The starting design is a helical minibinder of 91 residues, and its target is an RNA-binding protein from a Candidatus Diapherotrites archaeon.

Target sequence: MCKVLVGKIVAIDGEFAIVDFRIAQKKAINKIANARLNDFVMVKGNLILEVLEKRQGKEMIEAQLQLARTEKKAKKKA

Starting design: MSEEDLEMYRRGFRFRMRVLSMILEELEDPELRAEAEAVLEELERAEKAEEISESKAMELFDAYDDAMERIAEKDPDLVMKYGLKAMEEEQ

The binder's first helix lies against the target's loop at Arg22 and Ile23. Its third helix offers acidic side chains to the target's Lys8, Arg22, Lys54, Lys58 and Arg69, while its fourth lays hydrophobic ones over the target's Ile12, Ile18 and Leu37. All structures and outcomes here are computed, with each design judged at its interface, and none is measured.

## Trial 1

The binder takes isoleucine in place of Glu4, methionine in place of Phe61, and aspartate in place of both Leu84 and Glu90. In that order, the old residues pair with the target's Lys76, rest against Arg22, cover Ala11, Asp13 and Ile18, and graze Gln25. Does this set favour binding or disfavour it?

Prediction: It strongly disfavours it. No reliable placement emerges for the binder. Losing the ring at 61 or bringing a negative charge near the target's Asp13 could each contribute.

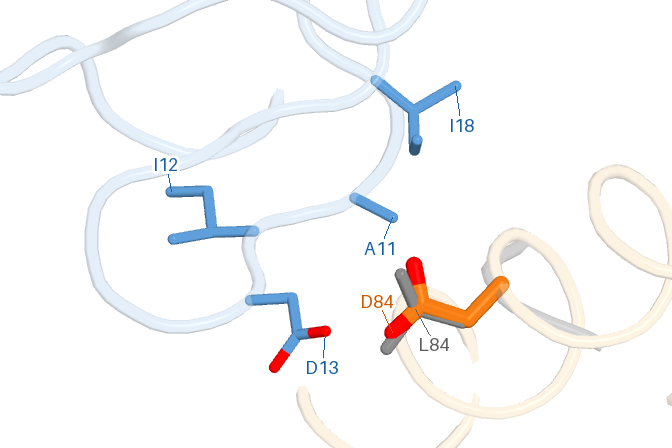
Aspartate in place of Leu84, overlaid on the earlier pose by the target's Ala11, Ile12, Asp13 and Ile18, with the old side chain gray, the new orange and target residues blue. Throughout, dashed lines are the polar contacts of just the one model drawn; the description keeps to bonds found in a majority of the models.

## Trial 2

Take just glutamine in place of Glu90, which grazes the target's Gln25. Could this cost the binder some of its grip?

Prediction: No, the grip tightens. Gln90 hydrogen-bonds to the target's Gln25, perhaps because an amide can donate a hydrogen bond as well as accept one. This becomes the best design so far.

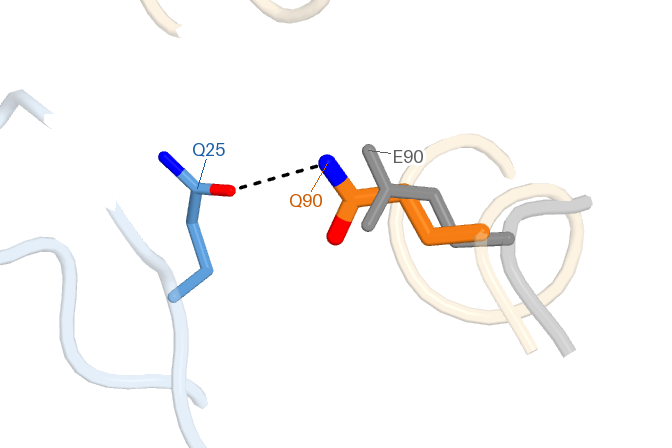
Glutamine in place of Glu90, beside the target's Gln25.

## Trial 3

Now come asparagine in place of Arg16, aspartate in place of Glu69, arginine in place of Leu84 and tyrosine in place of Met87. On the target, Arg16 holds Asp20 and Arg22, Glu69 pairs with Lys8 and Lys54, Leu84 covers the patch around Ile18, and Met87 meets Ile18, Gln25 and Lys26. Do these substitutions sacrifice binding strength?

Prediction: No, strength is roughly preserved. Asn16 gives up the salt bridge, while Asp69 keeps its charge pairs. Arg84 hydrogen-bonds to the target's Ile12 backbone, and Tyr87 reaches its Lys27. Gains and losses may cancel, and none of these substitutions is kept.

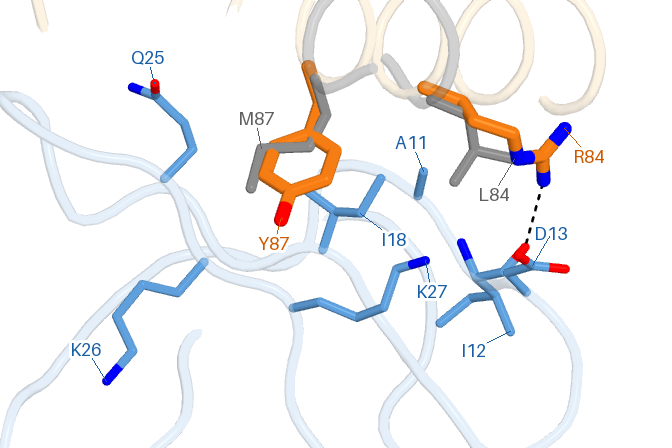
Tyrosine in place of Met87 and arginine in place of Leu84, near the target's Ile12, Ile18 and Gln25 to Lys27.

## Trial 4

Consider tyrosine in place of Met58, which lies against the target's Glu62 and Leu65. Does the ring favour binding or disfavour it?

Prediction: Neither, it seems. Tyr58 meets the same residues, so its bulk appears to add little. Methionine stays.

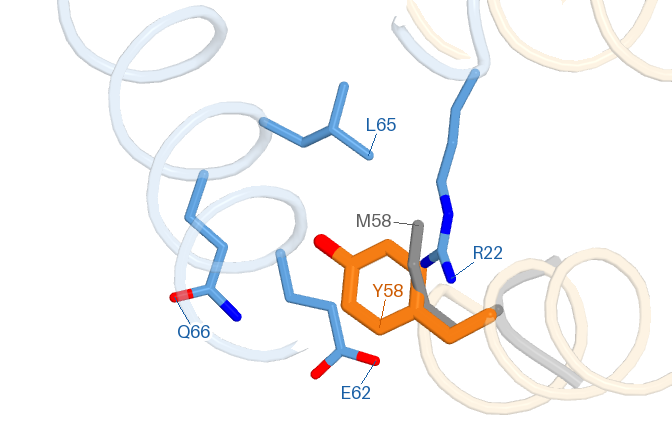
Tyrosine in place of Met58, near the target's Glu62 and Leu65.

## Trial 5

Next is glycine in place of Phe61, whose ring rests against the target's Arg22. Could this weaken the binder's grip?

Prediction: Yes, the grip loosens greatly. The binder's position becomes uncertain. Glycine removes an aromatic face that suits arginine, and it may also destabilise the helix.

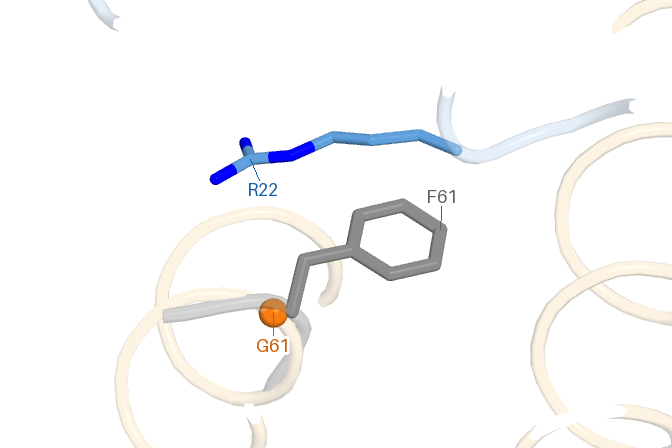
Glycine in place of Phe61, overlaid on the earlier pose by the target's Arg22.

## Trial 6

At the same contact with the target's Arg22, try glutamine in place of Phe61. Does this sacrifice binding strength?

Prediction: Yes, a great deal of it. Gln61 still touches Arg22, but the binder's Glu4 and Tyr9 lose contacts with the target's Lys72 and Ile23. Touching the arginine seems insufficient, and the ring may also help to seat the first helix.

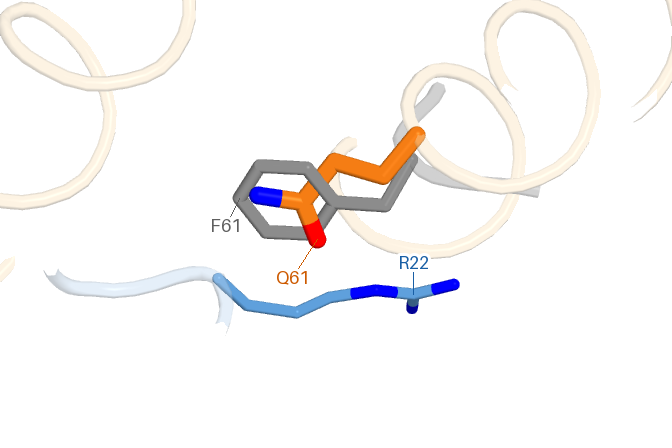
Glutamine in place of Phe61, beside the target's Arg22.

## Trial 7

Here the binder has lysine in place of Glu4, which forms salt bridges with the target's Lys72 and Lys76. Does reversing the charge favour binding or disfavour it?

Prediction: Apparently neither. Lys4 finds no lasting partner, which suggests that these salt bridges near the binder's tip contribute little. Glutamate stays for now.

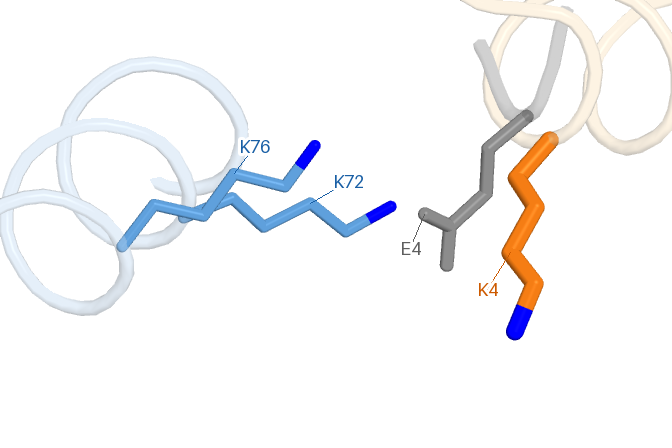
Lysine in place of Glu4, near the target's Lys72 and Lys76.

## Trial 8

This trial combines glutamine in place of Glu4, asparagine in place of Met58, tryptophan in place of Glu69 and leucine in place of Met87. The old glutamates pair with target lysines, and the methionines lie against the target's Leu65 and Ile18, respectively. Could the binder lose some grip?

Prediction: Yes, the grip slackens sharply. The complex has no dependable arrangement. Tryptophan may crowd the target's Lys8 and Asn38, but no single substitution can be blamed.

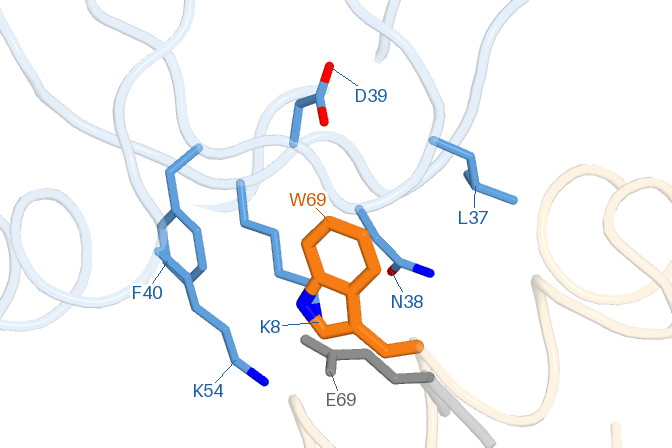
Tryptophan in place of Glu69, near the target's Lys8, Asn38 and Lys54.

## Trial 9

Take glutamate in place of Asp5, leucine in place of both Phe15 and Phe61, and methionine in place of Leu84. The old residues meet the target's Arg69, Gln25, Arg22 and Ile18 patch, respectively. Do these conservative substitutions sacrifice binding strength?

Prediction: Yes, strength falls steeply. Glu5 switches to the target's Lys72, the leucines keep the rings' partners, and Met84 adds the target's Ile12. These contacts hardly explain the fall, although losing the ring at 61 fits trials 5 and 6.

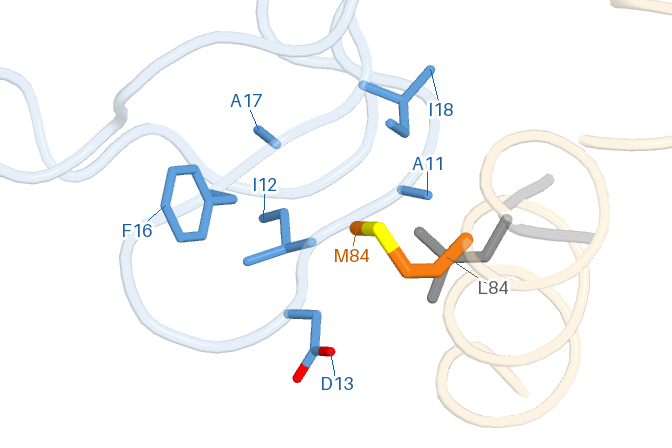
Methionine in place of Leu84, near the target's Ala11, Ile12, Asp13 and Ile18.

## Trial 10

Now put tyrosine in place of Ala72, which only brushes the target's Leu37 and Asn38. Does the larger side chain favour binding or disfavour it?

Prediction: It disfavours it heavily. Tyr72 settles against Leu37, but the binder's Glu4, Glu69 and Leu84 lose contacts with the target's Lys72, Lys8 and Ile18. The ring may act as a wedge that shifts the whole binder.

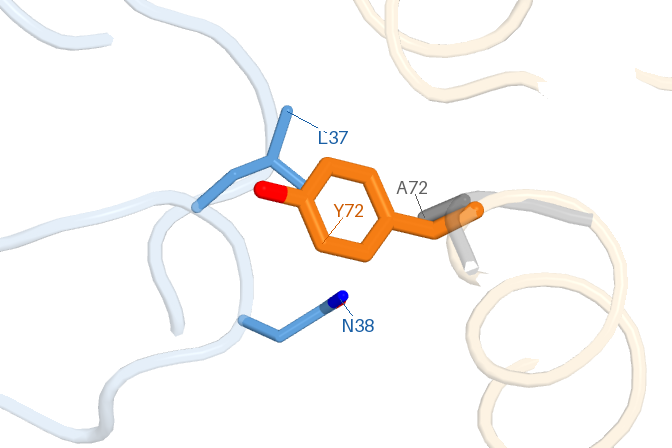
Tyrosine in place of Ala72, beside the target's Leu37 and Asn38.

## Trial 11

The binder receives glutamate in place of Asp65 and threonine in place of Glu69. Both old residues pair with the target's Lys8, with Asp65 also reaching Arg22 and Glu69 reaching Lys54. Could this cost some grip?

Prediction: Yes, much of the grip goes. No trustworthy pose is found. Lengthening one acid while removing its neighbour may upset the charge network around the target's Lys8.

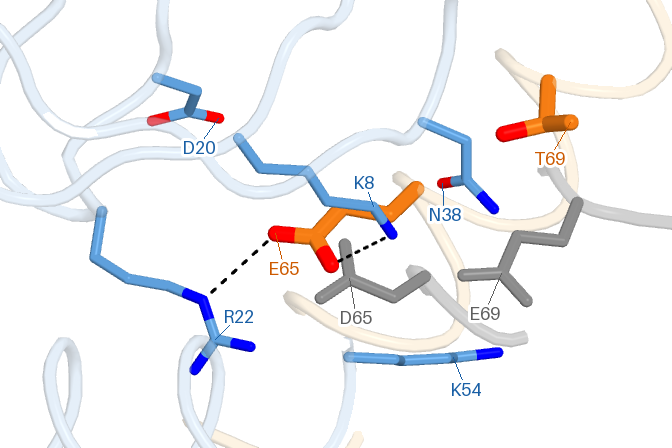
Glutamate in place of Asp65 and threonine in place of Glu69, near the target's Lys8, Arg22 and Lys54.

## Trial 12

Consider valine in place of Met1, methionine in place of Phe15, alanine in place of Glu69 and serine in place of Pro76. Met1 has no regular partner, while the others touch the target's Gln25, its Lys8 and Lys54, and, lightly, its Leu37. Is binding strength sacrificed?

Prediction: Yes, severely. The binder cannot be placed with confidence. A ring and an acid leave the interface together, so their effects cannot be separated.

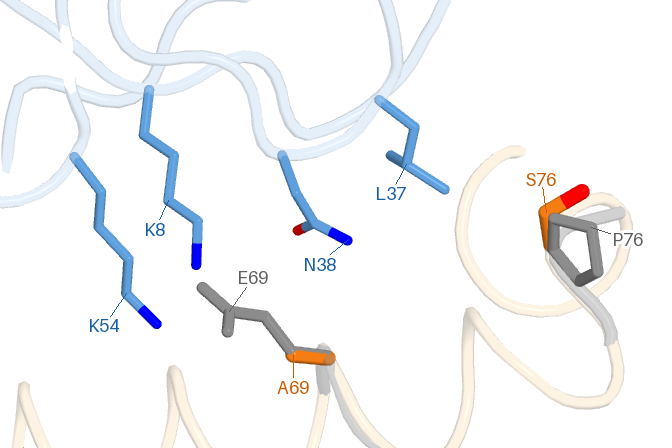
Alanine in place of Glu69 and serine in place of Pro76, overlaid on the earlier pose by the target's Lys8, Leu37, Asn38 and Lys54.

## Trial 13

Try glutamate in place of Asp62, which pairs with the target's Arg22 and Lys58 and sits near the target's Glu62. Does the longer acid favour binding or disfavour it?

Prediction: Neither, as far as can be told. The salt bridges disappear while the like charge remains close, so those pairings are probably dispensable. Aspartate is retained.

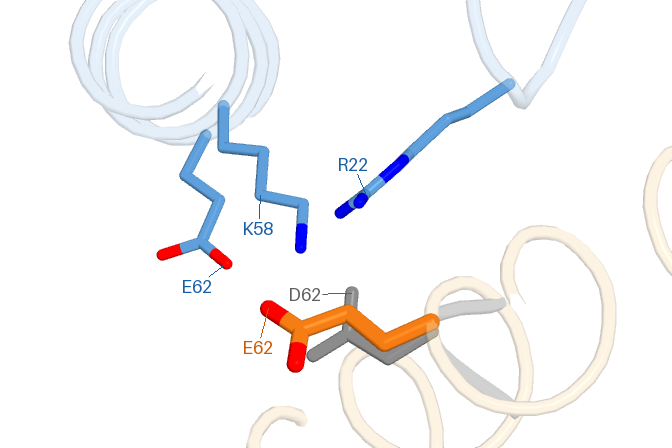
Glutamate in place of Asp62, near the target's Arg22, Lys58 and Glu62.

## Trial 14

This time there is glutamate in place of Asp5, tyrosine in place of Glu54, and valine in place of both Glu69 and Leu84. Asp5 and Glu54 pair with the target's Arg69, the binder's Glu69 with its Lys8 and Lys54, and Leu84 covers its Ile18 patch. Could the grip suffer?

Prediction: No, it stays much as before. Glu5 keeps the salt bridge, and Tyr54 lies along the target's Gln66 and Arg69, hydrogen-bonding to its Glu62 backbone. Val69 touches only the target's Asn38, and Val84 only Ile18. An acid at 69 thus seems replaceable, at least in this company. The set is not carried forward.

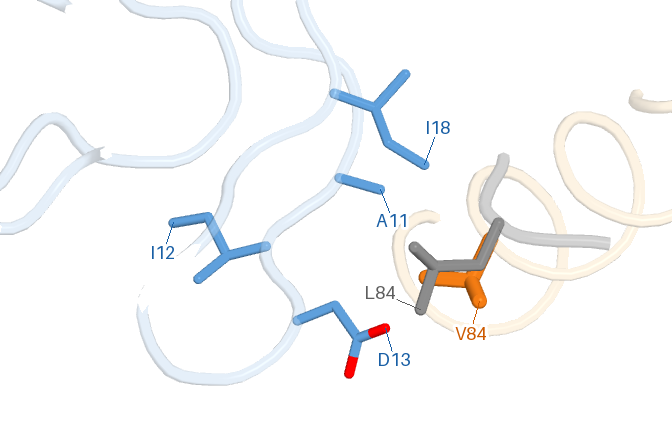
Valine in place of Leu84, near the target's Ala11, Ile12, Asp13 and Ile18.

## Trial 15

Take lysine in place of Glu25, which has no lasting target contact, and tyrosine in place of Met87, which meets the target's Ile18, Gln25 and Lys26. Does this pair sacrifice binding strength?

Prediction: No, strength improves. Tyr87 keeps those partners, extends to the target's Lys27 and hydrogen-bonds to its backbone, although the binder's Gln90 loses its hydrogen bond. Lys25 stays clear of the target. Tyrosine is the likelier contributor, but it is not tested alone, and its combination in trial 3 brings no gain. Both substitutions enter the best design so far.

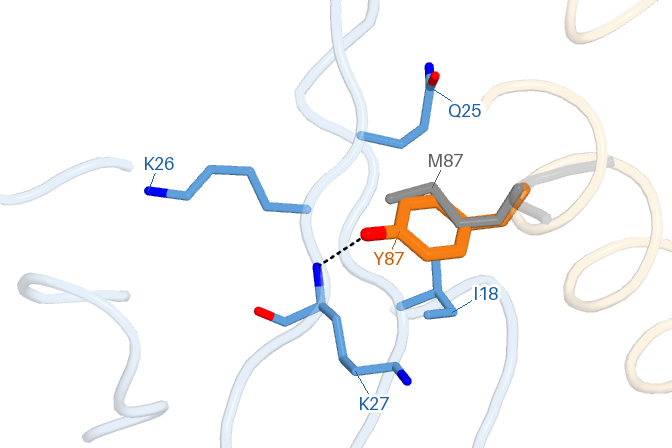
Tyrosine in place of Met87, near the target's Ile18, Gln25, Lys26 and Lys27.

## Trial 16

Now come arginine in place of Glu4, tyrosine in place of Arg16, alanine in place of Pro76 and serine in place of Gly83. On the target, Glu4 pairs with Lys76, Arg16 holds Asp20 and Arg22, Pro76 grazes Leu37, and Gly83 skims Val10 and Ala11. Does this set favour binding or disfavour it?

Prediction: It favours it. Tyr16 lies against the target's Asp20 and hydrogen-bonds to it, while Ser83 fits against Val10 and bonds to its backbone. Ala76 still grazes Leu37, and Arg4 touches the target's Lys72 despite their like charges. The hydroxyl groups may outweigh the lost salt bridges, though the credit cannot be divided. All four substitutions join the best design so far.

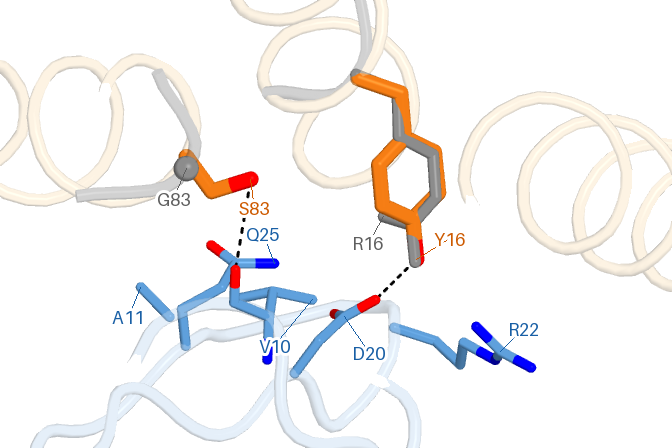
Tyrosine in place of Arg16 and serine in place of Gly83, near the target's Val10, Ala11, Asp20 and Arg22.

## Trial 17

Consider asparagine in place of Leu84, now against the target's Asp13 and Ile18, and arginine in place of Gln90, which brushes its Gln25. Could these cost the binder some grip?

Prediction: No, the grip is little changed. Both new side chains touch the target only lightly, and the binder's Tyr16 gains contact with the target's Arg22. Position 84 seems not to require a hydrophobic residue. Neither substitution is kept.

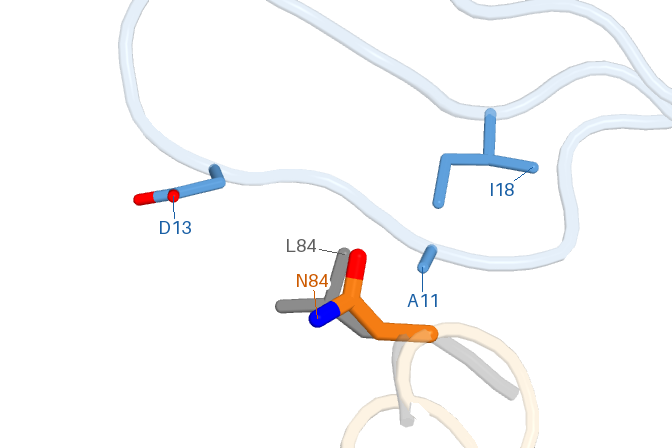
Asparagine in place of Leu84, near the target's Ala11, Asp13 and Ile18.

## Trial 18

Put tyrosine in place of Arg11, which hydrogen-bonds to the backbone of the target's Ile23. Does this sacrifice binding strength?

Prediction: No, strength holds about level. Tyr11 merely skims the target's Ile23, Ala24 and Gln25, suggesting that the hydrogen bond adds little. Arginine stays.

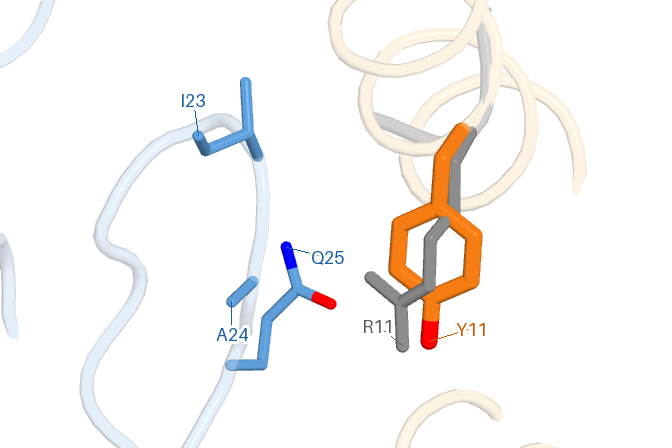
Tyrosine in place of Arg11, near the target's Ile23, Ala24 and Gln25.

## What the target wants

The best design overall comes from trial 16. It carries Arg4, Tyr16, Lys25, Ala76, Ser83, Tyr87 and Gln90, and it is predicted to bind far better than the start, with a confidently modelled interface.

Final design: MSERDLEMYRRGFRFYMRVLSMILKELEDPELRAEAEAVLEELERAEKAEEISESKAMELFDAYDDAMERIAEKDADLVMKYSLKAYEEQQ

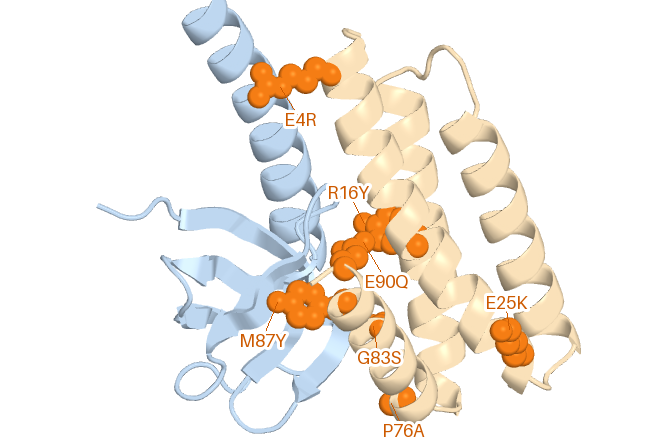
The whole final complex, with the target pale blue, the binder pale orange and side chains that differ from the start as orange spheres.

Most clearly, the predictions favour phenylalanine at binder position 61, against the target's Arg22, since every variant without it fares far worse. They also favour keeping Asp65 and Glu69 facing the target's Lys8, although the case for Asp65 rests on a joint substitution, and position 69 accepts aspartate or valine in some combinations.

Along the target's strands, the favoured designs offer hydroxyl groups: Tyr16 to the target's Asp20, Ser83 to its Val10 backbone and Tyr87 to its Lys27 backbone. Each arrives with other substitutions, so its own share is uncertain. The binder's hydrophobic Met8 and Tyr9 remain against the target's Ile23, and Val79 and Met80 against Leu37, though none is varied.

Binder positions 4, 11, 58, 62 and 84 tolerate at least some change, and glutamine is preferred to glutamate at 90. The predictions argue against a bulky ring at 72, against altering both acids at 65 and 69 together, and above all against giving up the ring at 61.